Q: The target is a DUF1476 domain-containing protein from Rhodospirillales.

Target sequence: MEDDHKKSGKKVLEERKRAFEAKYQQDEEIKFKTRNRANRLLGLWLAGKFGFGEAQTQAYAKDMIETGFADPEGAGVIAKALGDLATHGQNMSEHGLKREMERLTAIASEQIITEMLGDNA

Starting minibinder: QEPRYDRAGLYEWFKRLARKRSGAPEPQAALMASFFVRFVSKVAPPDATFDEDEALELRRRFLAA

In silico complex, binder last:
Amino acid sequence: MEDDHKKSGKKVLEERKRAFEAKYQQDEEIKFKTRNRANRLLGLWLAGKFGFGEAQTQAYAKDMIETGFADPEGAGVIAKALGDLATHGQNMSEHGLKREMERLTAIASEQIITEMLGDNA
Amino acid sequence: QEPRYDRAGLYEWFKRLARKRSGAPEPQAALMASFFVRFVSKVAPPDATFDEDEALELRRRFLAA
């Protein structure tokens, strides 16, 4: 009787550990996809400002995504964007760029969450 | 002459590329590689193998998704 009760408690604990691990993996995948999407959106937005054609736009967006791989916190992406803005004669402050990135990240987050909740996920 | 990659090979190939080409730290590269092979499992049967050009196209599709 006591042993059966204790075994049930252990099963509940194991189920909670598995649920925590599954949620952690899902959260990490959402974070990864959201960062990639936000970086792609930033690249597309900047390519428009720089007047790039279609091929150059896609290459630039790809470079922005890849820049994010080395620094998941995003400092590298911001630094690249500021440098490219300066190179193309664009007058934008770091603060203004960070606010735009916050806006794009919110858009990216909604897109990723919607896509992952869809039946086709 | 070109190597062919099964799923485990794609994992190691992607992780290596993320680390060496993109500078991703090892834990990040491993996580990205796990998501990449999950993507491949959605679009190819489990026994499929790929050459480098096919792997690069899968990578392009994955990162654009």

A: All structures and binding changes here come from computational prediction, not measurement.

Q: What should the binder replacements A24→H + Q28→M + A64→R do to complex formation?

A: It is predicted to be strongly disfavoured. In the starting design, our baseline, loop residue A24 rests on target F69, Q28 in helix 2 meets target P72, and A64 in helix 3 grazes target R40. The variant has no reliable modelled placement, and no single replacement can be blamed.

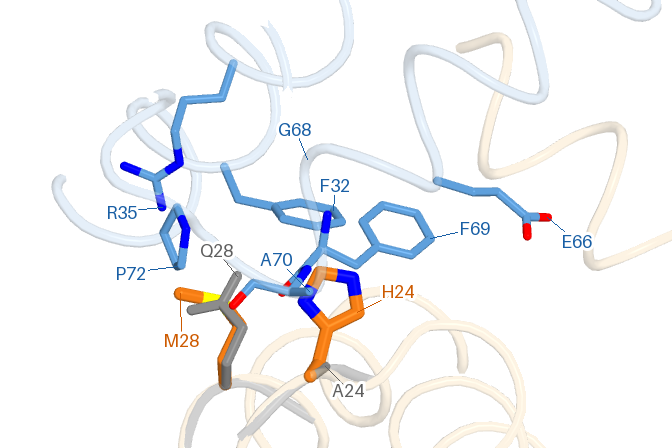
A24→H + Q28→M overlaid on the baseline pose, with old side chains gray, new ones orange, and target residues, including F69, A70 and P72, blue. Throughout, dashed lines are the polar contacts of just the one model drawn; only those that persist from model to model count as bonds in the text.

Q: Is the F35→Y variant predicted to bind more strongly?

A: No, its predicted binding is far weaker. Binder F35 in helix 2 lies against target E28, E29 and F32. Tyrosine adds only a hydroxyl, yet no dependable complex emerges, so that group may be hard to accommodate in this setting.

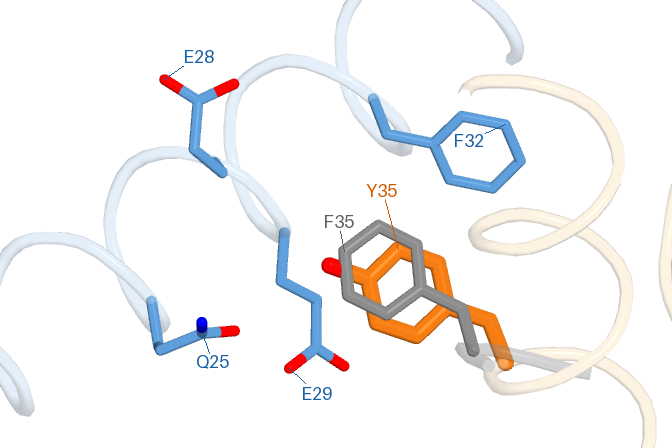
F35→Y beside target Q25, E28, E29 and F32.

Q: How should A24→Q rank against the baseline?

A: Far above it in predicted binding, so it becomes the baseline. This loop position trades target F69 for P72. Binder S22 leaves target E66 and F69 for A70, which binder P25 releases. Binder F14 gains target F69, and binder K42 forms a salt bridge with target D119. The longer side chain may help by reseating the interface.

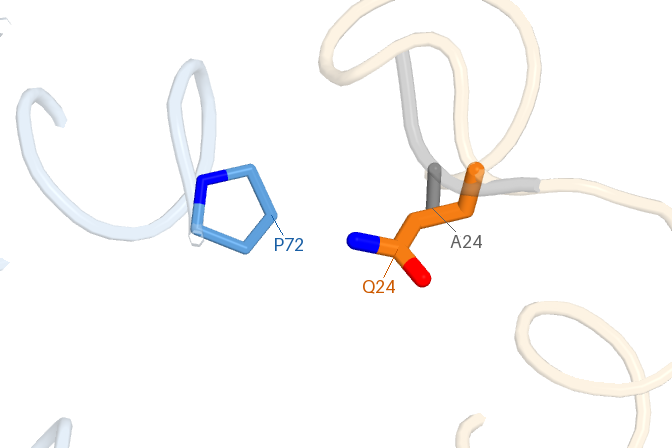
A24→Q near target P72, with the earlier binder overlaid on the variant's pose.

Q: Does F14→I help, hurt or make no difference?

A: It is predicted to hurt greatly. Binder F14 in helix 1 contacts target F69, whereas isoleucine finds no lasting partner. Binder S22 and Q24 move onto that ring, and the bridge to target D119 disappears. The shorter, branched side chain probably lacks phenylalanine's reach.

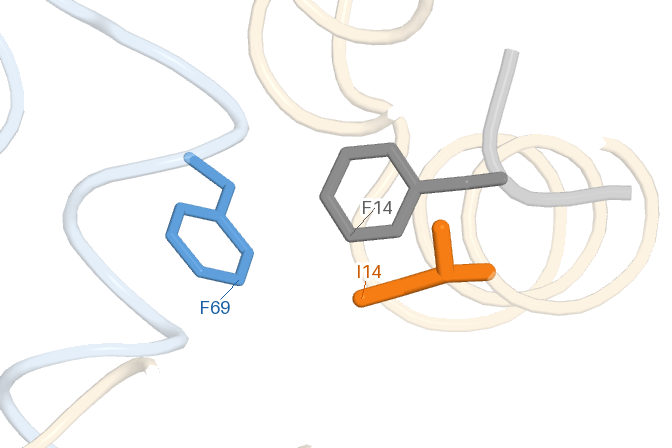
F14→I beside target F69.

Q: I need a binder at least as good as the baseline. Does F35→L clear that bar?

A: No, it is predicted to fall far short. Leucine touches target E29 and F32 instead of E28 and E29, while binder L63 loses target F32. A flat ring may cover the carbon stems of the two glutamates better.

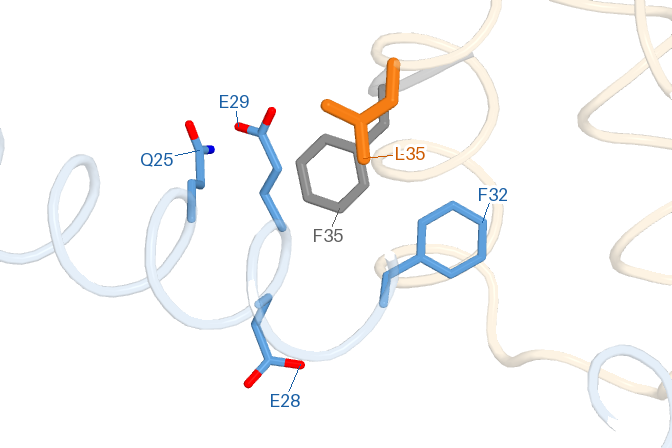
F35→L among target Q25, E28, E29 and F32.

Q: Predict the effect of L17→F + K42→E + F62→L on complex formation.

A: It is expected to be heavily disfavoured. In the baseline, L17 brushes target F69, K42 pairs with target D119, and F62 leans on target F32. Putting an acid near an acid and removing a ring could both be costly, but the variant's placement is too uncertain to tell.

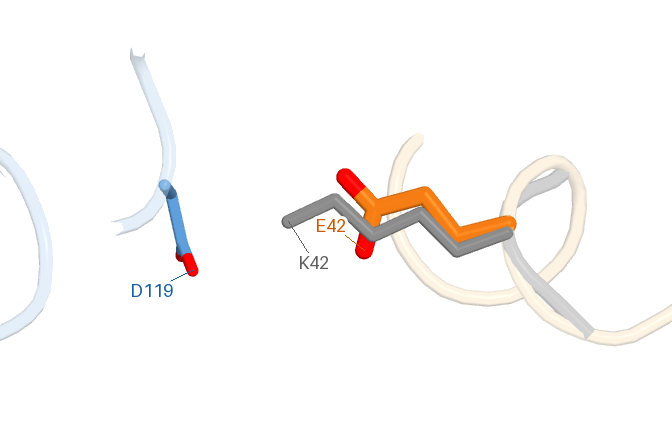
K42→E overlaid on the baseline pose near target D119.

Q: Is F35→N expected to bind more strongly?

A: No, much more weakly in the prediction, with no convincing arrangement of the complex. Small, polar asparagine presumably cannot replace the broad surface that binder F35 lays across target E28 and E29.

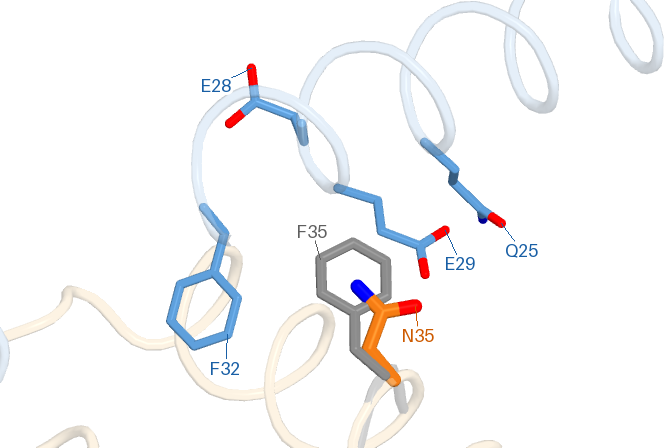
F35→N overlaid on the baseline pose by target Q25, E28, E29 and F32.

Q: Where does M32→Q rank against the baseline?

A: Above it in predicted binding, and it is carried forward. Glutamine in helix 2 keeps methionine's contact with target F32, and the binder's terminal A65 gains a backbone hydrogen bond to target R37. Similar length may preserve the packing, though the local contacts do not explain the gain.

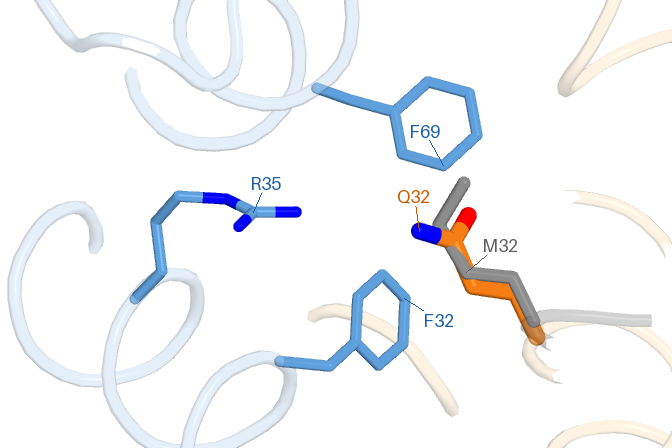
M32→Q beside target F32, R35 and F69.

Q: Rate S22→A: helpful, harmful or neutral?

A: About neutral in the prediction, so the baseline keeps serine. This helix 1 position holds on to target P72 and exchanges target A70 for F69. Either small side chain seems to fit, suggesting the hydroxyl adds little here.

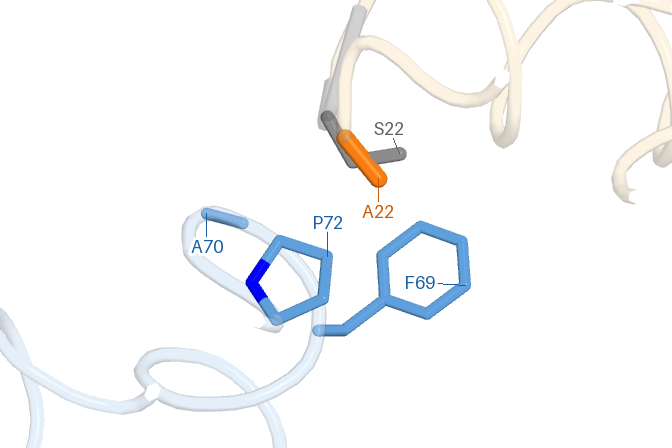
S22→A beside target F69, A70 and P72.

Q: Does Q32→D at least match the baseline?

A: No, its predicted binding falls short. Aspartate still touches target F32, but binder L31 loses target Q25, binder L63 loses target I65, and the bond to target R37 goes. A shorter, charged side chain may sit less comfortably by the ring than glutamine or methionine, shifting the binder.

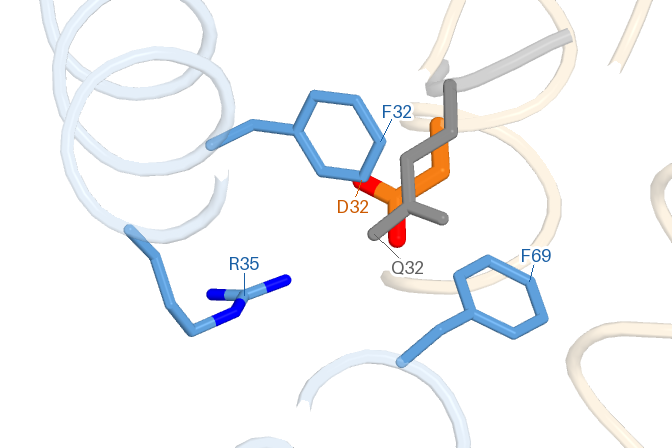
Q32→D beside target F32, R35 and F69.

Q: How should Q24→L + F35→T + L63→N affect complex formation?

A: It is predicted to be strongly disfavoured, with no trustworthy placement. Binder Q24 only skims target P72, but binder F35 covers target E28 and E29, and L63 in helix 3 nestles among target F32, I65 and F69. Making both hydrophobic residues polar is a plausible cause, though the effects are not separated.

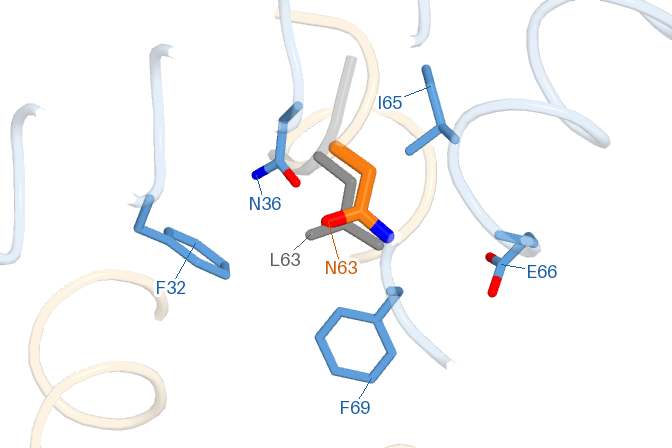
L63→N overlaid on the baseline pose near target F32, I65 and F69.

Q: Is F35→Y + L63→M + A64→F predicted to bind more strongly?

A: No, it is predicted to bind more weakly. Binder Y35 keeps its packing and adds hydrogen bonds to the target backbone at Q25 and E29. Binder M63 retains leucine's partners, and binder F64 keeps a backbone bond to target R40 while packing against target R40, A61, K62 and I65. Binder R38, however, nears the like-charged target K33. That repulsion, or the cost of burying a hydroxyl, might outweigh the added contacts.

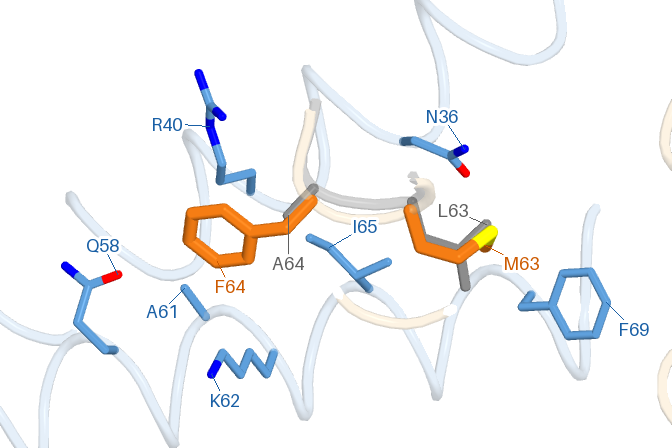
L63→M + A64→F near target R40, A61, K62, I65 and F69.

Q: How does L31→K compare with the baseline?

A: Its predicted binding ranks far below. Binder L31 in helix 2 lies against target Q25 and E28. Lysine forms a salt bridge with that glutamate but loses the glutamine, while binder S22 leaves target P72. Leucine's nonpolar packing seems to be worth more here than a charge pair.

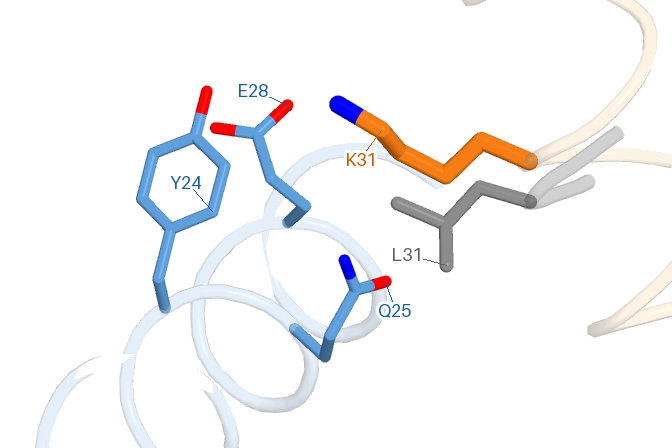
L31→K beside target Y24, Q25 and E28.

Q: Would F14→E + L31→S + A64→R help, hurt or be neutral?

A: It is predicted to hurt badly, leaving the binder's position unresolved. The variant puts a charge where binder F14 meets target F69, shrinks the side chain facing target Q25 and E28, and brings an arginine near target R40. Any of these could contribute.

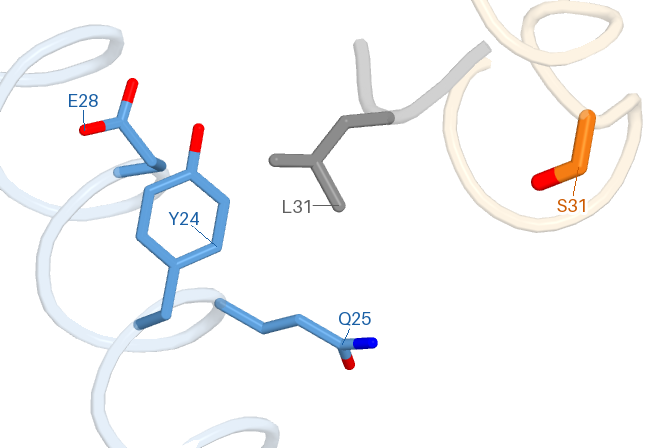
L31→S overlaid on the baseline pose by target Y24, Q25 and E28.

Q: Is A18→Y + R21→K + K42→Q at least as good as the baseline?

A: No, it is predicted to miss by a wide margin. In helix 1, Y18 reaches target F32 and F69, and K21 preserves arginine's salt bridge to target E66. But binder positions 14 and 21 both lose target F69, and uncharged binder Q42 loses the bridge to target D119. The bulky tyrosine may displace useful packing, although its effect is not isolated.

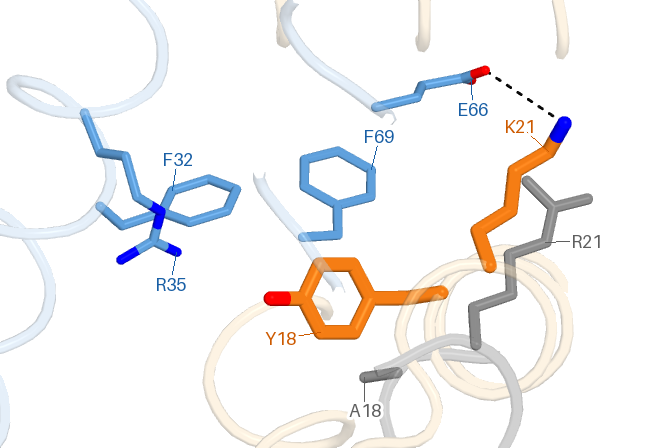
A18→Y + R21→K near target F32, R35, E66 and F69.

Q: What is the prediction for complex formation with Q24→V + Q28→K + A65→S?

A: It is predicted to be favoured, and this variant becomes the baseline. Binder Q28 has no consistent partner, whereas K28 forms a salt bridge with target E28. Binder V24 still only grazes target P72, S65 gives up the bond to target R37, and binder S22 gains a hydrogen bond to the backbone of target F69. The new charge pair may contribute, but the credit belongs to the three replacements together.

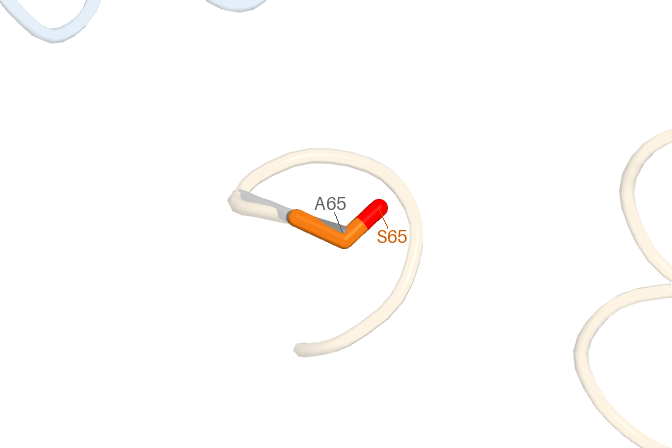
A65→S, with no target residue close enough to be drawn.

Q: Should K28→Y + L31→A + L63→H bind more strongly?

A: No, predicted binding is far weaker, and the docking is uncertain. Tyrosine cannot form a salt bridge with target E28, alanine offers little surface to target Y24, Q25 and E28, and histidine brings polarity to target F32, I65 and F69. Each is a possible cause.

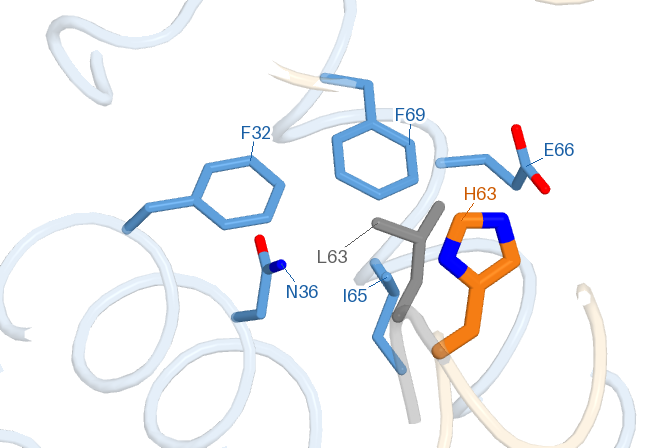
L63→H near target F32, I65 and F69.

Q: Where should L31→P rank against the baseline?

A: Far below it in predicted binding, with no credible bound arrangement. Proline removes the leucine that contacts target Y24, Q25 and E28. It also lacks a backbone amide hydrogen, so it may distort helix 2.

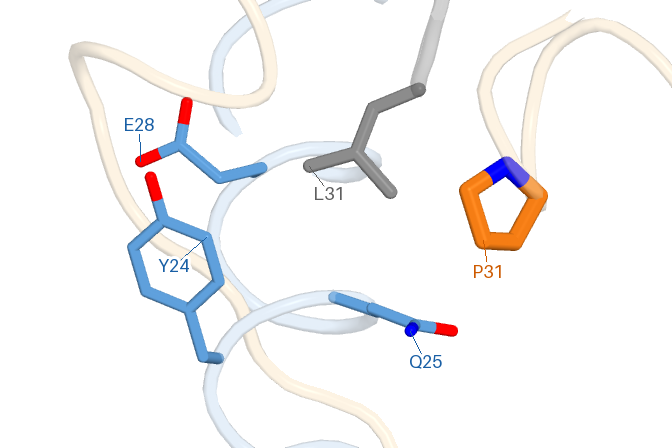
L31→P overlaid on the baseline pose by target Y24, Q25 and E28.

Q: Which design is best overall?

A: The one carrying A24→V + Q28→K + M32→Q + A65→S, with position 24 passing through glutamine on the way. Its interface is modelled with confidence, and its predicted binding is far better than the starting design's.

Final sequence: QEPRYDRAGLYEWFKRLARKRSGVPEPKAALQASFFVRFVSKVAPPDATFDEDEALELRRRFLAS

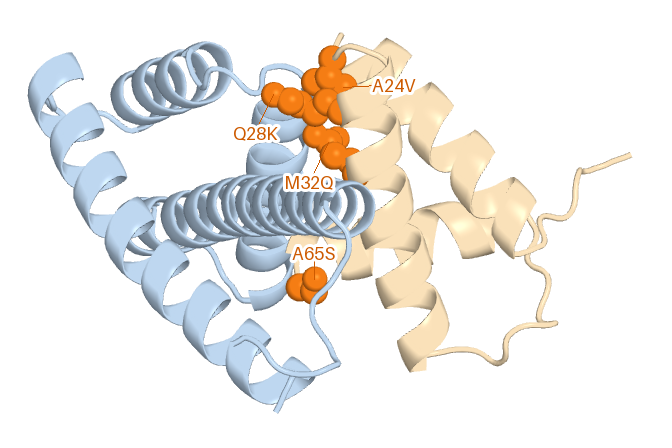
The whole final complex, with the target pale blue, the binder pale orange and side chains that differ from the start as orange spheres.

Q: What does this target want from a binder?

A: The predictions favour hydrophobic cover for target F32, I65 and F69, supplied by binder F14, F62 and L63, though the last two are only ever replaced in combinations. They also favour leucine at binder 31 against target Y24, Q25 and E28, and phenylalanine at binder 35 across target E28 and E29. Every variant altering either position fares worse.

Around that packing, the favoured design meets the target's acids with positive charges: binder R21 and R59 with target E66, binder K28 with target E28, binder R38 with target E29, and binder K42 with target D119. Glutamine is preferred to methionine or aspartate at binder 32, and serine or alanine suits binder 22. At binder 24, glutamine does far better than alanine, and valine works in combination.

The predictions argue against losing the rings at binder 14 and 35, placing lysine or proline at binder 31, or making the hydrophobic contacts polar. They also caution against judging by added contacts alone, since a new salt bridge or a larger ring can come with lost packing elsewhere.